# Mutating a nanobody against a flavoprotein oxidoreductase

Target, a flavoprotein oxidoreductase from Alphaproteobacteria: MPWISETANASPERPPGPSAGHGICEAEFKAAMRQVAYSVAVVTCHHDGARDGLAATSICPVSAHPPVLLVCVNGEASALPLILDGGAFAVNYLTEDQHPVARAFSSAETDSDTRFGEGAWAGLETGAPVLAGALASFDCRLENSITYGSHRLLFGRVVATTLLGDSGLLYRDRQFRRLAPAK

Starting nanobody, numbered sequentially along the chain: QVQLVESGGGLVQAGDSLRVSCAGSGFTGPPQLMGWFRQAPGKEREFVASINIDGIINYADSVRGRFTISRDNAESMMYLQMNSLKPEDTAVYYCAAFILLSRTRGGKIADFYWGQGTQVTVSS

The two are predicted to dock like this:
Amino acid sequence: MPWISETANASPERPPGPSAGHGICEAEFKAAMRQVAYSVAVVTCHHDGARDGLAATSICPVSAHPPVLLVCVNGEASALPLILDGGAFAVNYLTEDQHPVARAFSSAETDSDTRFGEGAWAGLETGAPVLAGALASFDCRLENSITYGSHRLLFGRVVATTLLGDSGLLYRDRQFRRLAPAK
Amino acid sequence: QVQLVESGGGLVQAGDSLRVSCAGSGFTGPPQLMGWFRQAPGKEREFVASINIDGIINYADSVRGRFTISRDNAESMMYLQMNSLKPEDTAVYYCAAFILLSRTRGGKIADFYWGQGTQVTVSS
């Protein structure tokens, strides 16, 4: 998951030698962020016969009324133009058994059709690919977006969901993880 | 009440072929997708093949070129033709269906259904 460690990354200008007042460096920021556990999702889209997606952990519920999710996407992600042009995306939270899907969508070197060869996919309301058997999926219409530095913040209005329950896939310190049983 | 029943599993030799079937019932509309998953002893359940409502087919890389999925919507049947079987293909094979349901007050929910599985064993 190399992109996960960079989702919050705005690269500050490197100071010449030690410099008070610049705040933490990129390496310190990434090291601290690697200690946090994240639920792993794949954000997918479809427009004009093309489909694409990316593995993501930078996802936040904004509100329940209305139901809105926020997804933070690297501006260089191949999926971003399709999301913006198509006005839709799906957020597919993965189960622990779906780590091969996470790997397929984490590689910039793999083409779209190869990525979607991991798993079974179907559109719900918007046509964005929804992963069958995911932990939970959220089919979204793009409501708004904001550019911040190297990233685009996407606000998705949820128009369909899945009914599922199982153990979710986590990512921490560059490794896939699972939830321990409840105490 | 949705039900999926697999059949056609068994014991075969490496290099043999086998066809497994899935009979579906209780559908209120055509599934958005039907598919096959498998689970080997001590391993996680993994995707094998799927066919969606539009006829688009996906295969796992480990079976591409050897396995062929098909469906018969009129009979609510799905098939997996497994050729050139290897000992690594030994698993319980599960049929699955992904069904879109409409809610009374506007929202839509999709649900995922599993069969009970059929054992496929490939000896060397």

Every statement about binding is a prediction from a modeled interface, and neither structures nor outcomes are measured.

## 1. S50D and F98N

Problem: The binder's S50, in CDR2, rests against target A120, while F98, in CDR3, packs on target L124, V130, A132 and T162. What happens when they become aspartate and asparagine?

Solution: The pair is predicted to impair binding, and the mutant has no reliable placement. Polar groups probably suit these largely nonpolar surroundings poorly, though the two effects cannot be separated. The starting design remains the parent.

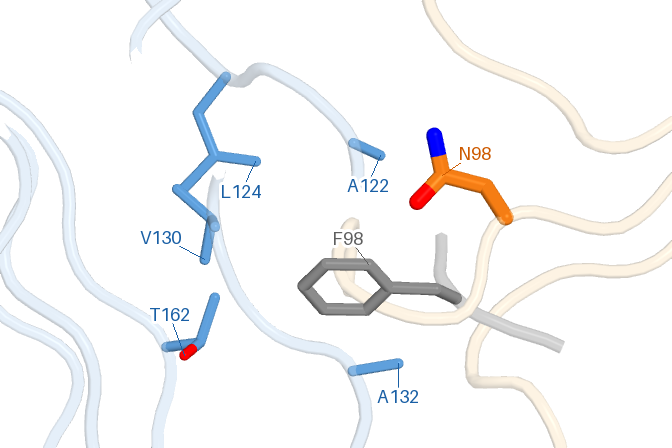
F98N near target A122, L124, V130, A132 and T162, with the old side chain gray, the new one orange and target residues blue. Dashes in these pictures mark polar contacts in a single prediction; the description keeps to bonds found in a majority of the models.

## 2. A110P and F112L

Problem: In CDR3, A110 touches target L124 and forms backbone hydrogen bonds with the target strand at T161 and L163. F112 lies against target A132 and G133. How does a mutant with proline at 110 and leucine at 112 fare?

Solution: Predicted binding is reduced, and the parent stays. The model cannot settle on a pose. Proline has no backbone NH and could disrupt the strand pairing, but this mutant alone cannot assign the blame.

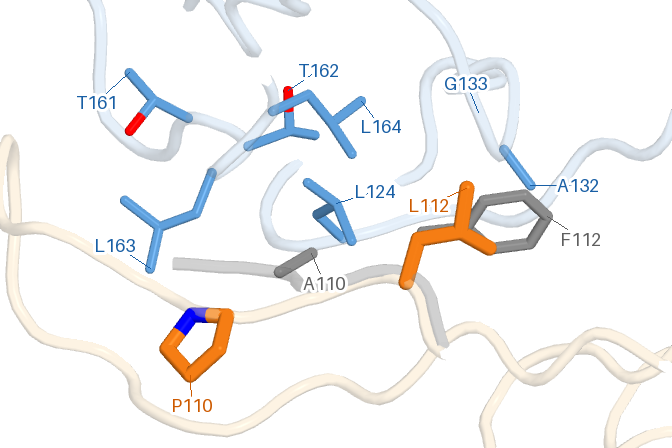
A110P and F112L laid onto the parent's pose, near target L124, A132, G133 and T161 to L164.

## 3. Q32F

Problem: Q32, in CDR1, hydrogen-bonds to the backbone of G123 in a target loop. Can phenylalanine take its place?

Solution: Q32F is predicted to impair binding and is dropped. No dependable complex emerges. A phenylalanine side chain cannot donate a hydrogen bond, so the link to target G123 is plausibly what is missing.

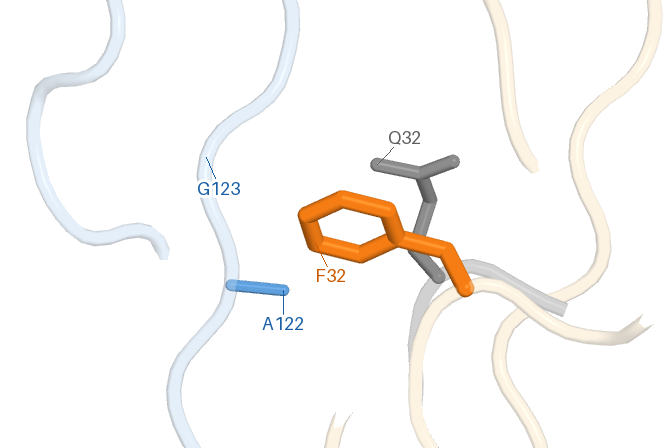
Q32F laid onto the parent's pose, beside target A122 and G123.

## 4. F98P

Problem: The ring of binder F98 covers target L124, V130, A132 and T162. What does proline, also nonpolar, do here?

Solution: With F98P, predicted binding is reduced, so phenylalanine stays. The mutant's position on the target is uncertain. Proline probably reaches too little of the patch, and it may also distort the base of CDR3.

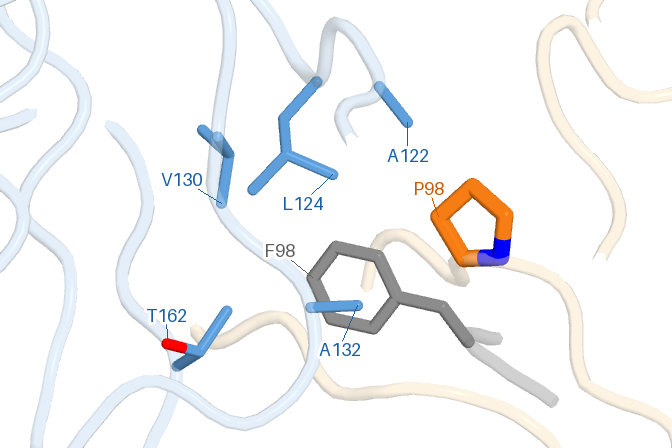
F98P with target A122, L124, V130, A132 and T162.

## 5. F112R

Problem: Binder F112 packs on the small target loop residues A132 and G133. How does arginine compare?

Solution: The mutation is predicted to impair binding and is not kept. There is no trustworthy pose to inspect, but alanine and glycine offer no countercharge, which likely makes them poor neighbors for arginine.

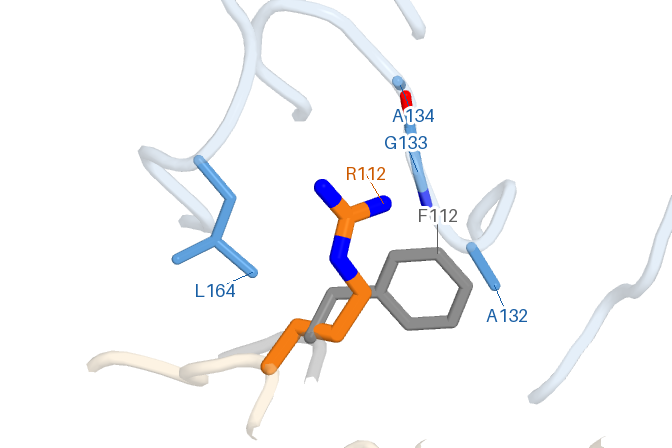
F112R beside target A132, G133, A134 and L164.

## 6. Y59M and F112Y

Problem: Y59, in CDR2, only grazes target G117, and binder F112 sits on target A132 and G133. What follows from methionine at 59 and an added hydroxyl at 112?

Solution: Predicted binding is reduced, leaving the parent in place. The docking is unresolved. Tyrosine may be too bulky or polar at 112, or the loss of Y59 may unsettle the nanobody itself.

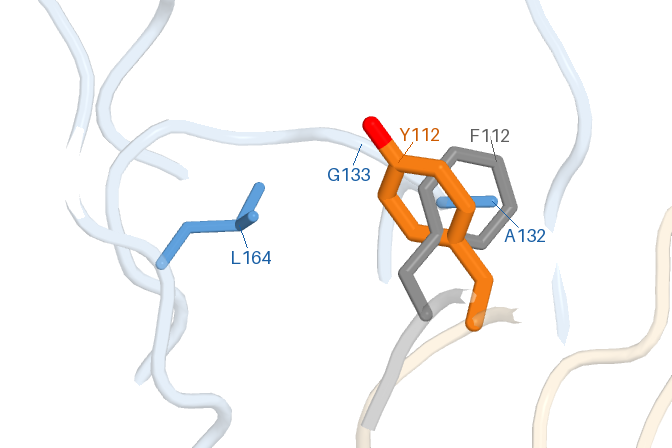
F112Y near target A132, G133 and L164.

## 7. L100F

Problem: L100, in CDR3, meets target L124, leucine against leucine. What is the effect of the larger phenylalanine?

Solution: L100F is predicted to impair binding, so it is set aside. The model finds no convincing arrangement. Since both residues are hydrophobic, shape is the likelier cause, with a rigid ring fitting less well than a branched chain.

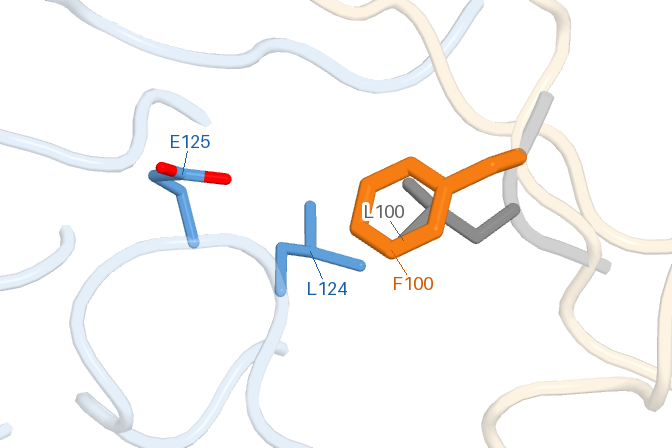
L100F next to target L124 and E125.

## 8. F112L

Problem: The parent still has F112 against target A132 and G133. What does leucine do there as the only mutation?

Solution: Predicted binding is greatly improved, and this mutant becomes the parent. L112 packs on target A132 but no longer on G133, and the binder's framework F47 gains contact with target E118. A smaller, aliphatic side chain may let the nanobody seat itself better. The result also points to A110P as the liability in mutant 2.

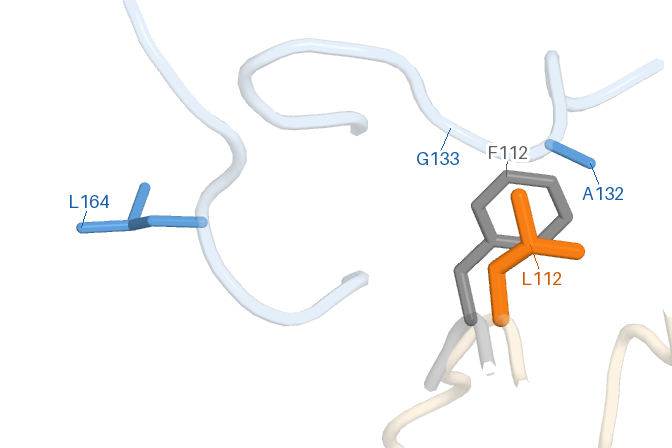
F112L with target A132, G133 and L164.

## 9. N58H and L100F

Problem: N58, in CDR2, lies at the edge of contact with target R51, F116, G119 and W121. Binder L100 packs on target L124. How does the new parent respond to histidine at 58 and phenylalanine at 100?

Solution: The combination is predicted to impair binding severely and is discarded. It yields no credible pose. L100F was already unfavorable alone, so it may account for the loss, leaving the effect of histidine unknown.

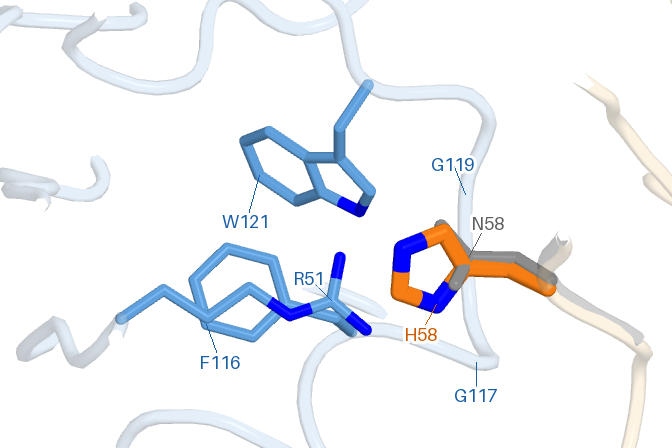
N58H laid onto the parent's pose, among target R51, F116, G117, G119 and W121.

## 10. Q32R

Problem: Binder Q32 makes its hydrogen bond to the backbone of target G123. What changes with a longer, positively charged arginine?

Solution: Predicted binding is essentially unchanged, and the parent is retained. R32 keeps the bond to target G123, while binder N52 gains one to the backbone of target W121. Arginine can donate hydrogen bonds as glutamine does, which may explain why it is tolerated where phenylalanine is not.

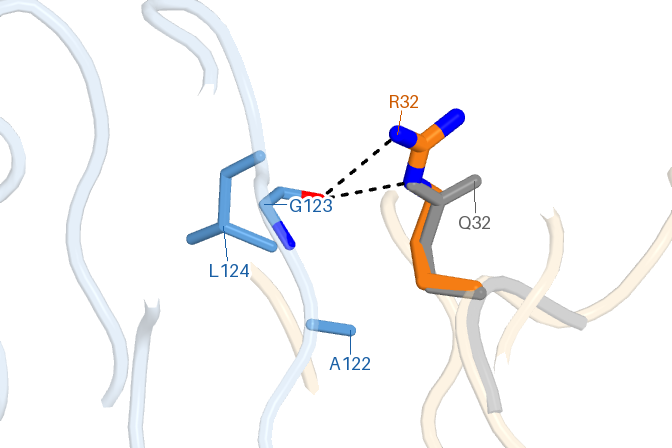
Q32R beside target A122, G123 and L124.

## 11. N52D

Problem: N52, in CDR2, just brushes target W121 and A122. Does it matter if its amide becomes a carboxylate?

Solution: N52D is predicted to improve binding and is carried forward. D52 has only marginal contact with target W121, while binder L112 now also packs on target G133. These contacts do not clearly explain the gain, which may be indirect.

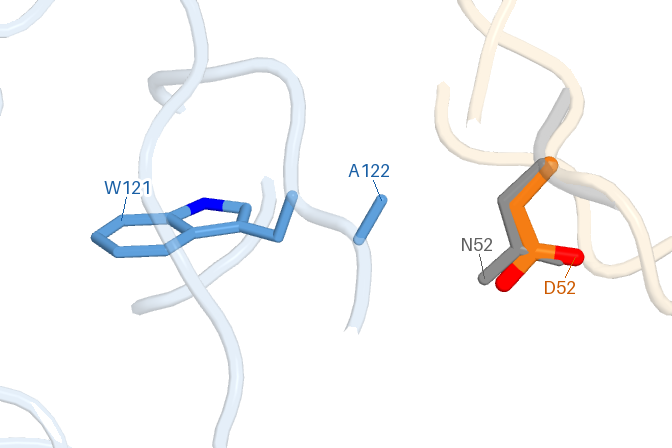
N52D near target W121 and A122.

## 12. L33D

Problem: L33, in CDR1, lies across target A120, W121 and A122. How does aspartate, similar in size but charged, behave there?

Solution: Predicted binding is sharply reduced, and leucine stays. The mutant cannot be placed with confidence. Aspartate probably gives up hydrophobic packing and pays to shed water against a loop with no positive side chain to meet it.

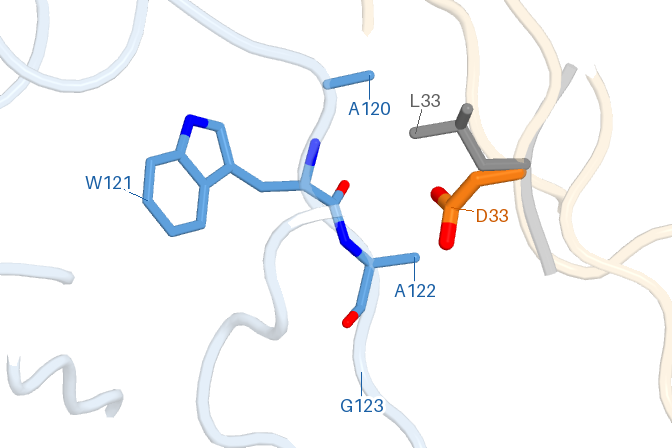
L33D laid onto the parent's pose, against target A120, W121, A122 and G123.

## 13. K108Y and L112M

Problem: K108, in CDR3, packs on target E125, forms a salt bridge with it and pairs backbone to backbone with target T161. Binder L112 touches target A132 and G133. What comes of tyrosine at 108 and methionine at 112?

Solution: Together they are predicted to improve binding substantially, and the mutant is the new parent. The salt bridge is gone, but Y108 packs on target T161 and T162 and makes backbone hydrogen bonds with T161 and L163. M112 keeps leucine's partners.

Elsewhere, binder D61 meets target T114, binder R64 bonds to the backbone of target D113, and binder L100 reaches target T162. Binder E44 loses its packing on the like-charged target D97, and binder F98 leaves target A122 and L124. A closer fit along the strand may outweigh the salt bridge, although neither mutation can be credited alone.

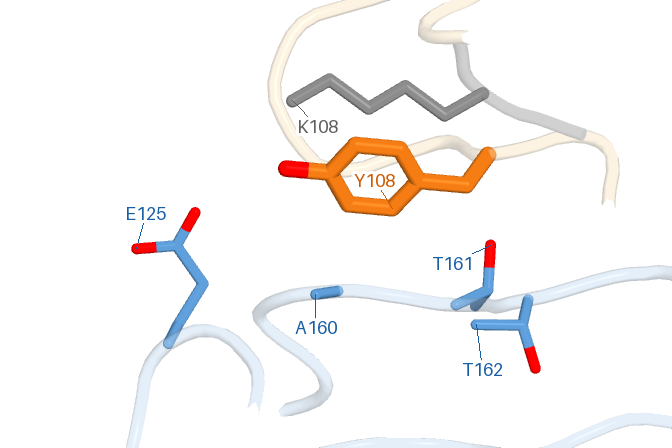
K108Y with the old binder laid onto the new pose, near target E125, A160, T161 and T162.

## 14. S50Q

Problem: The short side chain of binder S50 sits against target A120. What if it is lengthened to glutamine, still polar and neutral?

Solution: S50Q is predicted to impair binding heavily, so serine is kept. No well-defined complex results. There is probably little room here, which would also fit the outcome of mutant 1, with its S50D.

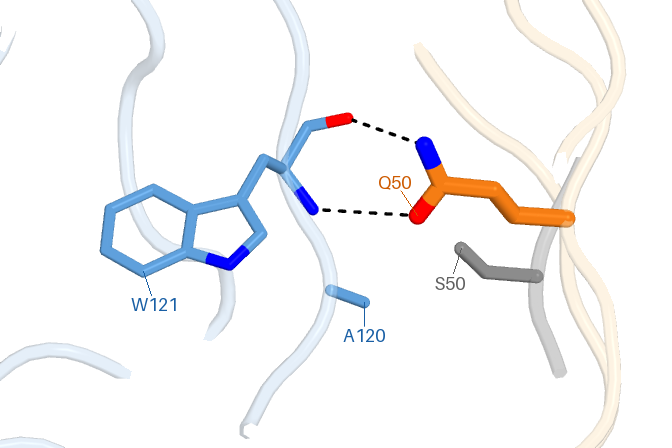
S50Q facing target A120 and W121.

## 15. Q32Y and G107F

Problem: Binder Q32 bonds to the backbone of target G123, and G107, in CDR3, scarcely reaches target T161. What do aromatic rings at both positions bring?

Solution: Predicted binding is about the same, and the parent stands. Y32 keeps the hydrogen bond and packs on target A122 and L124, while F107 packs on target L163. However, binder L33 loses target A122, and binder Y108 loses its packing on target T161. The new contacts seem to displace existing ones.

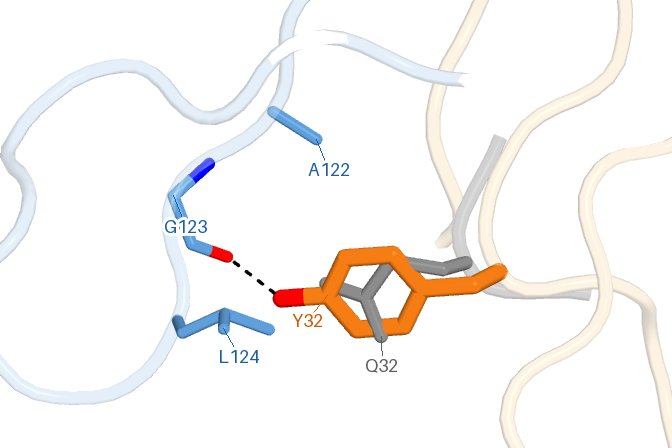
Q32Y with target A122, G123 and L124.

## The final design and what the target favors

The best design is mutant 13, which differs from the start by N52D, K108Y and F112M and has far better predicted binding.

Final sequence: QVQLVESGGGLVQAGDSLRVSCAGSGFTGPPQLMGWFRQAPGKEREFVASIDIDGIINYADSVRGRFTISRDNAESMMYLQMNSLKPEDTAVYYCAAFILLSRTRGGYIADMYWGQGTQVTVSS

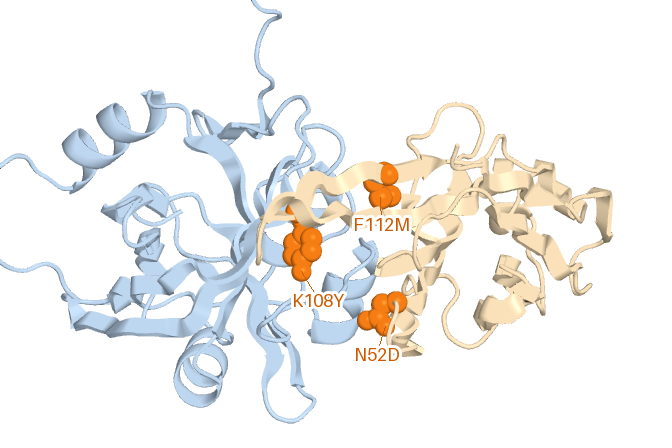
The whole final complex, with the target pale blue, the binder pale orange and side chains that differ from the start as orange spheres.

The predictions favor a CDR3 that pairs with the target strand from T161 to L163, using the backbone of binder G106, Y108 and A110. Binder L100, Y108 and I109 pack along that strand, while F98 rests on target A132. At binder position 112, leucine or methionine suits target A132 and G133.

Along the target stretch from G117 to G123, they favor hydrophobic L33 and F47, a small residue at 50, and a hydrogen-bond donor at 32. Aspartate is preferred to asparagine at 52, for unclear reasons. Binder N58 adds hydrogen bonds to target R51 and the backbone of F116 and G119, and framework E44, D61 and R64 reach the target's helices.

The models argue against proline at binder position 98 and probably 110, charge at 33 or 112, phenylalanine at 32, 100 or 112, and a longer side chain at 50. They do not require the salt bridge to target E125, and extra bulk appears to offer little when it displaces neighboring contacts.